Mutating a minibinder against FlgF

Our target is the flagellar basal-body rod protein FlgF.

Target sequence: MENALLVGLSRQVALARELDIVANNIANLNTTGFKSDGALFEEYIGQTARAADLSGKDARVSFVRDRATWVDLSQGTLERTGNALDVAIEGSGFFAVQTPRGERYTRNGAFQVNAAGELVTSEGYQVVGASGPIRFQAKDRDISISLDGTISVREGAEAAKESQRGKIRVVQFDRASQLQKDGAGTFSAPDGVTPQPADATKTRTVQGSIEKSNVRSVVEMTRMIEVTRSYTQVAQLLQQQSEMQRSAIEKLADVPA

Starting binder: MSPFLKESMEEAIPELEEMSGDNPELIELVKEFKDELYSEDSSDEDVFSFLARVLRKIIKSIQ

Predicted structure:
């Protein structure tokens, strides 16, 4: 009846949203530090007999409510690259970066040095050190990043002279589930969600590696096919109902008066 | 491309063909996906991108 049509249309909207989420996860399969998204749905049983135009005793009509997306913050696989400016976080936590919109957080440790000598992300956002920006000199060589994030270099031709350039700031959050994606692999913290220093006993920075996306490709692929199949089935049921209504009208019009 | 992914994609082909129905554009797209799946130069990313395109086109054809 009309409630069944509304449930079907609601389900199509939810499935289309889920398809977009899964497709985005797959598109980021090879995005460094990417954390997969999921759709959070609540299903509830509505009492349809209480609406003005509805009659009947069917108290079990399910509506899908899209409450929000959520982010899977589980550790992605660490891949060795051999690049001295590639850094991965082993454990929980985030790198802090400075953007025009303020401080943001990322798991993407594919860093580079810009023309001003600053440590930046691939998007050009400045990587925040424990004591402020991290800068290198043109003569700096053999960049070494320790497990605690301390950055050491060898200056110029003086091969025995080592200098520290700073320490990569790694933070964690008591309420990491409240972090919001804001583009290009960064997260923002809403008001009242403050970063804490990462637990040094559980968190390490690993030079020469990147954290791969935590997207599980076969799982996402299977889900995408299932969602599409479900969408198609609901669409067919809705079309069949529409065709039955048209056929009933045509048969009434064809009956000789 | 990993053997596990390829086997999983091969198992999905009949389902993609069923969802195509009699739509000539979708039938051709699924055929192109099969060609990509069996190409010697295809990466996992290429196959996933193609699959996503096929499934989005199936959804769009219903809308």
């Amino acid at each position: 009846m009309e409630n069944a049509l509304l449930v079907g249309l609601s389900r199509q909207v939810a499935l289309a949203r889920e398809l977009d989420i899964v497709a985005n996860n797959i598109a980021n399969l090879n995005t460094t530090g990417f954390k997969s998204d999921g759709a959070l749905f609540e299903e509830y049983i509505g009492q349809t007999a209480r609406a003005a135009d509805l009659s009947g005793k069917d108290a079990r009509v399910s509506f899908v409510r899209d409450r929000a997306t959520w982010v899977d913050l589980s550790q992605g696989t660490l891949e060795r690259t051999g690049n001295a400016l590639d850094v991965a976080i082993e454990g929980s936590g985030f790198f802090a970066v400075q953007t025009p919109r303020g401080e943001r957080y990322t798991r993407n440790g594919a860093f580079q040095v810009n023309a001003a000598g600053e440590l930046v992300t691939s998007e050009g956002y400045q990587v925040v050190g424990a004591s402020g920006p991290i800068r290198f000199q043109a003569k700096d060589r053999d960049i070494s990043i320790s497990l605690d994030g301390t950055i050491s270099v060898r200056e110029g031709a003086e091969a025995a002279k080592e200098s520290q350039r700073g320490k990569i700031r790694v933070v964690q959050f008591d309420r990491a589930s409240q972090l919001q994606k804001d583009g290009a692999g960064t997260f923002s913290a809403p008001d009242g969600v403050t970063p804490q220093p990462a637990d040094a006993t559980k968190t390490r920075t690993v030079q020469g590696s990147i954290e791969k996306s935590n997207v599980r490709s076969v799982v996402e692929m299977t889900r995408m096919i299932e969602v599409t199949r479900s969408y198609t089935q609901v669409a067919q049921l809705l079309q069949q109902q529409s065709e039955m209504q048209r056929s009933a009208i045509e048969k009434l019009a064809d009956v000789p008066a | 491309m990993s053997p596990f992914l390829k086997e999983s994609m091969e198992e999905a082909i009949p389902e993609l063909e069923e969802m195509s129905g009699d739509n000539p554009e979708l039938i051709e797209l699924v055929k192109e996906f099969k060609d990509e799946l069996y190409s010697e130069d295809s990466s996992d990313e290429d196959v996933f991108s193609f699959l996503a395109r096929v499934l989005r086109k199936i959804i769009k054809s219903i809308q």

Every structure and every change in binding here is computed rather than measured.

We begin with L55M, after which the binder is predicted to bind more loosely. Its Leu55, in helix 3, rests against the target's Met224, Ile225 and Thr228. Methionine is also hydrophobic, but longer and unbranched, and the variant cannot be placed reliably. Perhaps shape matters here. The starting design remains our incumbent.

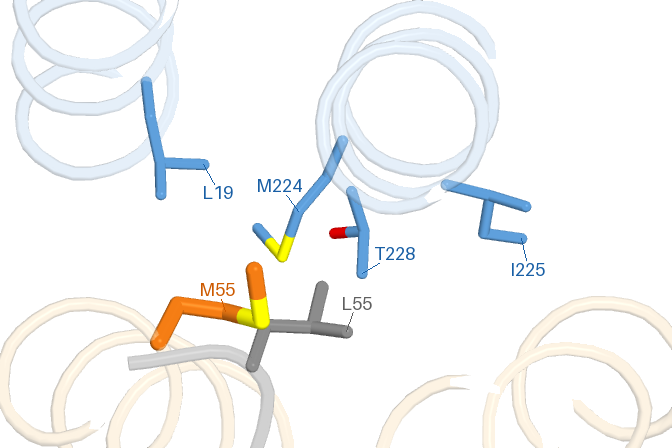
L55M near target Leu19, Met224, Ile225 and Thr228, with the old side chain gray, the new one orange and target residues blue. These views use one predicted model apiece and draw its polar contacts as dashes; the text follows the consensus of the predictions, so the two can differ.

When M19E is introduced, predicted binding is weakened. The binder's Met19, in helix 1, lies against target Thr228 and Arg229. Glutamate could in principle pair with that arginine, but no dependable binding mode emerges, suggesting that nonpolar contact is worth more here.

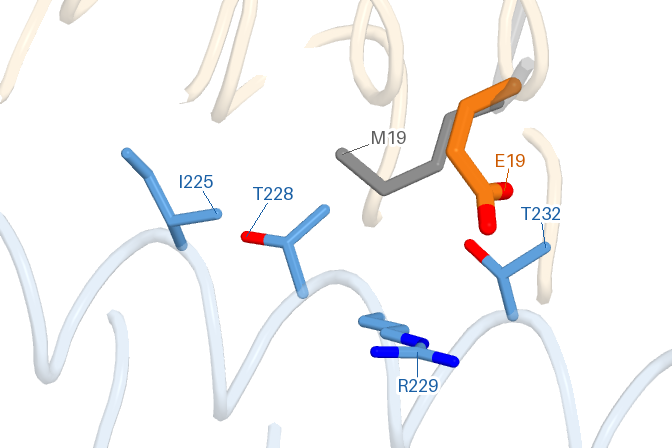
M19E, laid onto the incumbent's pose, near target Ile225, Thr228, Arg229 and Thr232.

Predicted affinity after L51Q stands below the incumbent's. Leu51, in the binder's helix 3, meets target Met221, Met224 and Ile225. With glutamine the placement becomes uncertain, plausibly because these greasy neighbors offer an amide little to hydrogen-bond with.

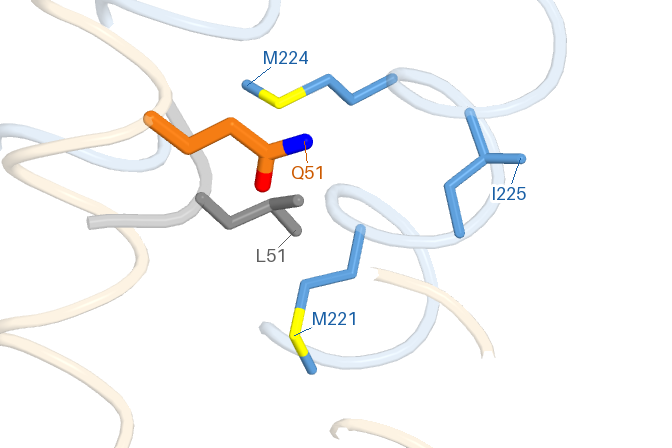
L51Q near target Met221, Met224 and Ile225.

I59V, applied to this binder, yields a much tighter predicted binder. Ile59, in helix 3, touches target Leu19, Thr228 and Tyr231. Valine, one carbon smaller, touches Leu19 and Asp20, and the whole binder shifts. Its Glu11 gains a salt bridge to target Arg229, Leu5 reaches Ser217, and Glu15 reaches Thr228. Meanwhile, binder Met19 leaves Arg229, Leu55 leaves Ile225, and Glu45 loses its hydrogen bond to Asn30. The smaller side chain may allow a better overall seating. This becomes the incumbent.

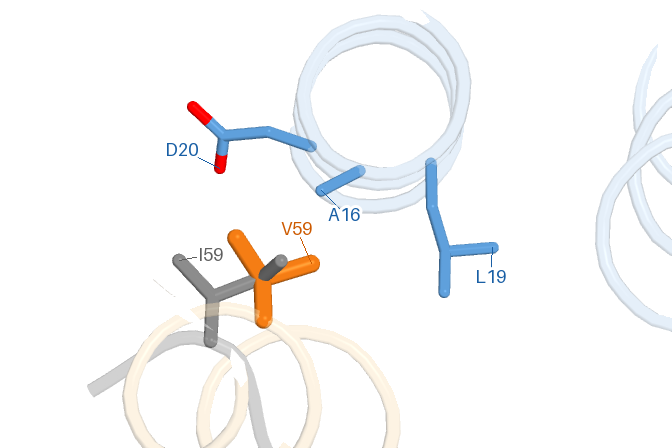
I59V, with the old binder laid onto the new pose, near target Ala16, Leu19 and Asp20.

After R56H, the binder is expected to bind far more loosely. Its Arg56, in helix 3, hydrogen-bonds to target Asn24. Histidine instead bonds to Asp20 and leans on Ala23 and Asn24. Those contacts look reasonable and do not explain the drop, though arginine's reach and charge may matter.

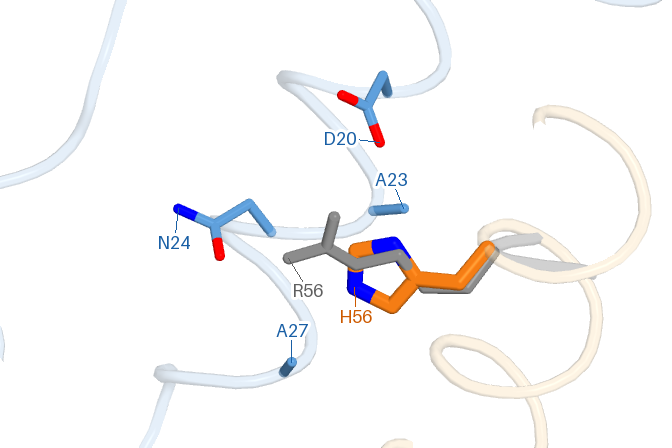
R56H near target Asp20, Ala23, Asn24 and Ala27.

When M19L is introduced, predicted binding is essentially unchanged. The binder's Met19 now touches target Thr228, Tyr231 and Thr232. Leucine keeps the first two, while binder Glu15 loses its contact with Thr228 and its hydrogen bond to Thr232. Another nonpolar side chain seems acceptable here, but we keep methionine.

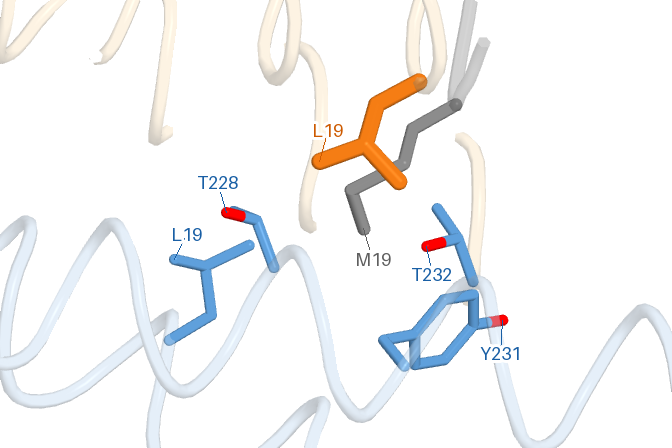
M19L near target Leu19, Thr228, Tyr231 and Thr232.

Predicted affinity after E45F stands far below the incumbent's. Glu45, in the binder's helix 3, sits against Asn30 in a target loop. With phenylalanine, the model finds no convincing arrangement. A bulky nonpolar ring may be ill suited to this polar neighbor.

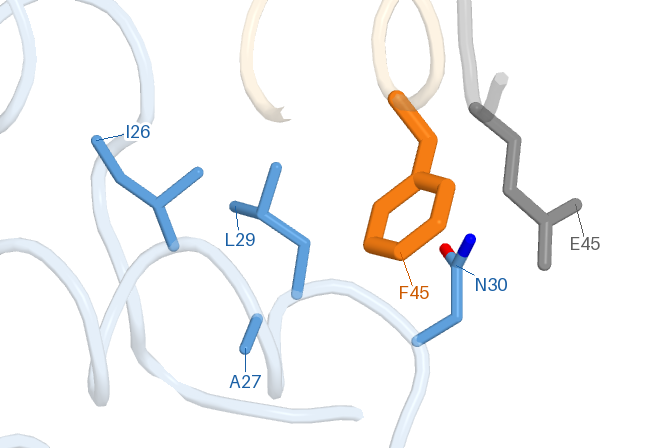
E45F near target Ile26, Ala27, Leu29 and Asn30.

R56W yields a much looser predicted binder. It removes the arginine that hydrogen-bonds to target Asn24, and the complex becomes uncertain. Both ring-shaped replacements have now fared badly, which suggests that binder position 56 prefers a flexible, positively charged side chain.

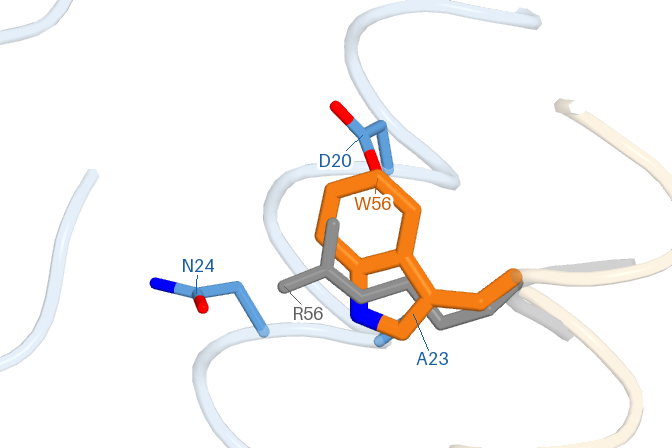
R56W, laid onto the incumbent's pose, near target Asp20, Ala23 and Asn24.

After I62W, the binder is predicted to bind more loosely. Its Ile62, at the end of helix 3, touches target Ala16 and Tyr231. Tryptophan keeps both and adds target Leu19, which binder Ile58 now also reaches. But over in helix 1, Leu5 loses target Val218, and Glu15 loses Thr228 and its hydrogen bond to Thr232. Bulk here may disturb the fit elsewhere.

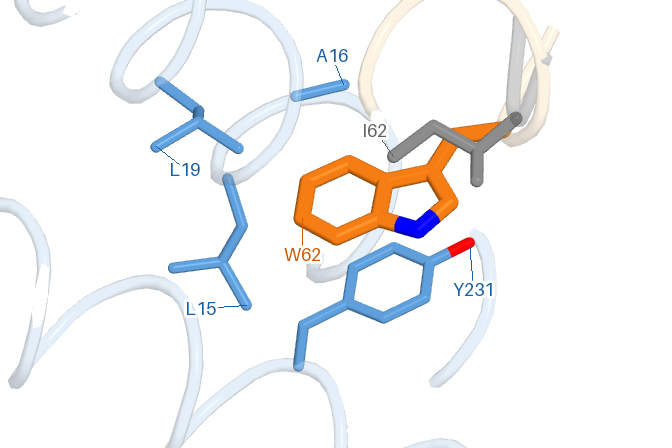
I62W near target Leu15, Ala16, Leu19 and Tyr231.

When E11Q is introduced, predicted binding is greatly weakened. Glu11, in the binder's helix 1, lies against target Ile225 and forms a salt bridge with Arg229. Glutamine has nearly the same shape but no charge, and only grazes those residues. That points to the charge pairing as important.

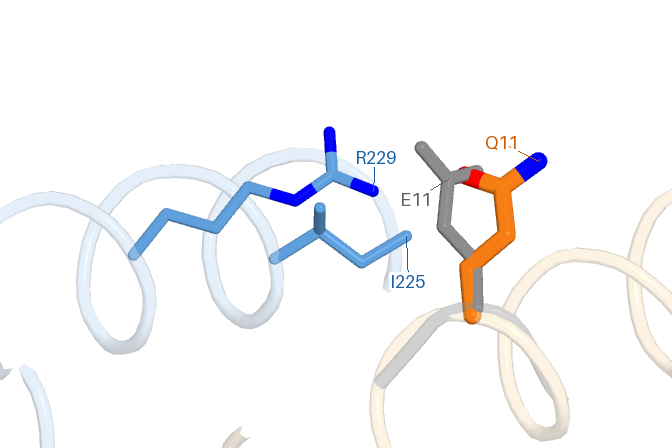
E11Q near target Ile225 and Arg229.

Predicted affinity after L55M, now tried in the shifted binder, stands far below the incumbent's. Here Leu55 nestles against target Leu19, Ala23 and Met224. Methionine again leaves the placement unresolved, so the apparent preference for leucine survives the change of neighbors.

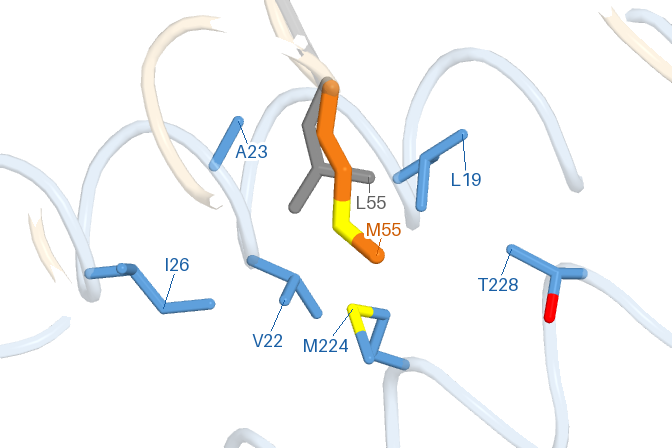
L55M, laid onto the incumbent's pose, near target Leu19, Val22, Ala23, Ile26, Met224 and Thr228.

S8L yields a tighter predicted binder. Ser8, in helix 1, only brushes target Met221 and Ile225. Leucine settles against Val218 and Met221, and binder Ala12 gains contact with Met224 and Ile225. Covering more of this hydrophobic surface seems to outweigh binder Glu15 losing Thr228 and its hydrogen bond to Thr232. We carry S8L forward alongside I59V.

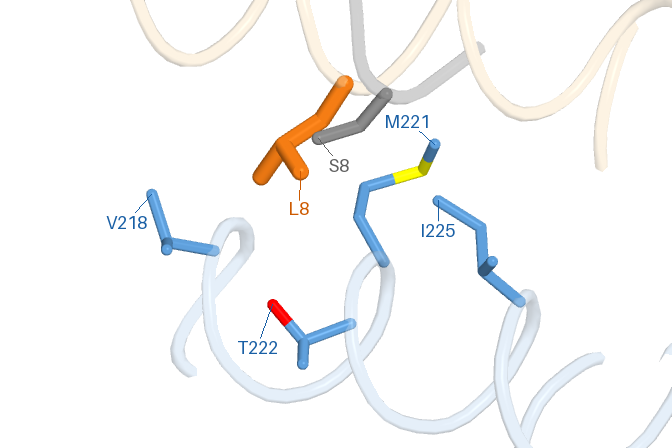
S8L near target Val218, Met221, Thr222 and Ile225.

After L55N, the binder is expected to bind far more loosely. Its Leu55 contacts target Ala23 and Met224, and with asparagine no trustworthy complex appears. A short polar amide probably suits that nonpolar site poorly. Taken with methionine, this suggests that both shape and hydrophobicity count.

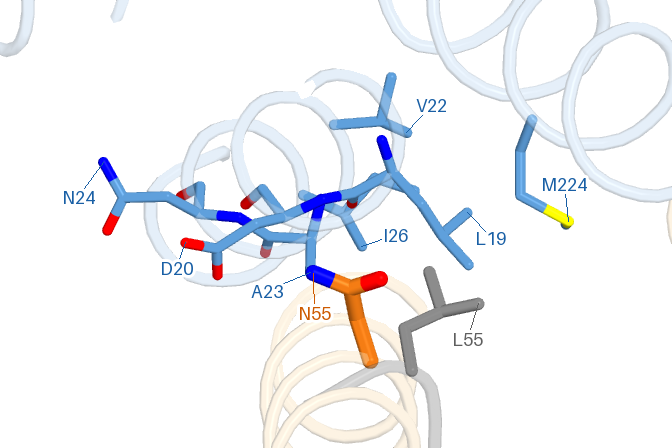
L55N, laid onto the incumbent's pose, near target Leu19, Asp20, Val22, Ala23, Asn24, Ile26 and Met224.

When E15V is introduced, predicted binding stays about the same. Glu15, in the binder's helix 1, forms a salt bridge with target Arg229, whereas valine simply rests against Thr228 and Arg229. Binder Ala12 also loses Met224, and Arg56 its hydrogen bond to Asn24. The new nonpolar contact may compensate. Either way, this salt bridge looks more dispensable than Glu11's. The incumbent stays.

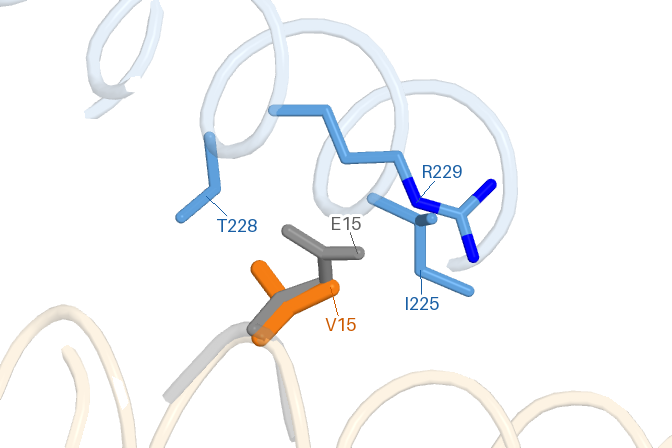
E15V near target Ile225, Thr228 and Arg229.

Predicted affinity after K31E stands level with the incumbent's. This position in the binder's helix 2 makes no lasting target contact as either lysine or glutamate, which probably explains why reversing its charge matters so little. We keep lysine.

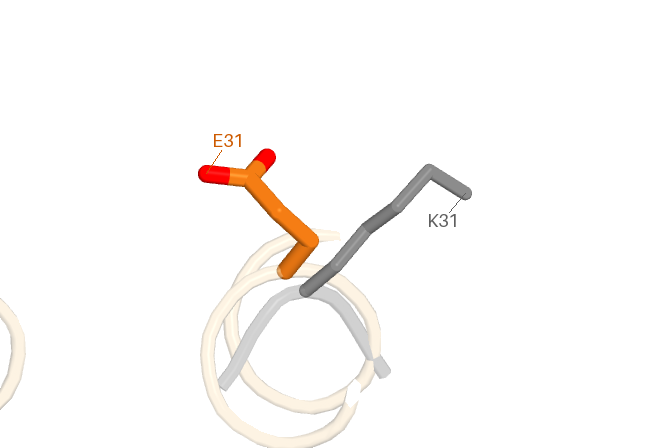
K31E, with no target residue close enough to be drawn.

The best design therefore carries I59V and S8L. It has a confidently modelled interface and is predicted to bind far more tightly than the start.

Final binder: MSPFLKELMEEAIPELEEMSGDNPELIELVKEFKDELYSEDSSDEDVFSFLARVLRKIVKSIQ

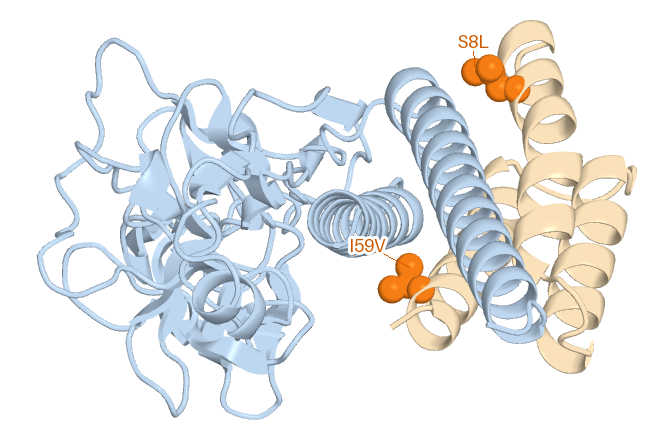
The final complex, with the target pale blue, the binder pale orange and the mutated side chains as orange spheres.

So what does FlgF want? The predictions favor hydrophobic coverage of its Val218, Met221, Met224 and Ile225, and of neighboring Ala23 and Ile26. On the binder, that means leucine at 8, 51 and 55, accompanied by Phe4, Leu5, Met9, Ala12, Phe48 and Ala52, which make contacts but were not varied. They also favor a small valine at 59, facing target Leu19 and Asp20, isoleucine at 62, and methionine or leucine at 19.

Among polar binder residues, the predictions favor Glu11 paired with target Arg229, Arg56 near Asn24, and Glu45 beside Asn30, while positions 15 and 31 tolerate the changes tried. They argue against polar replacements at 19, 51 and 55, methionine at 55, losing the charge at 11, and aromatic rings at 45, 56 and 62.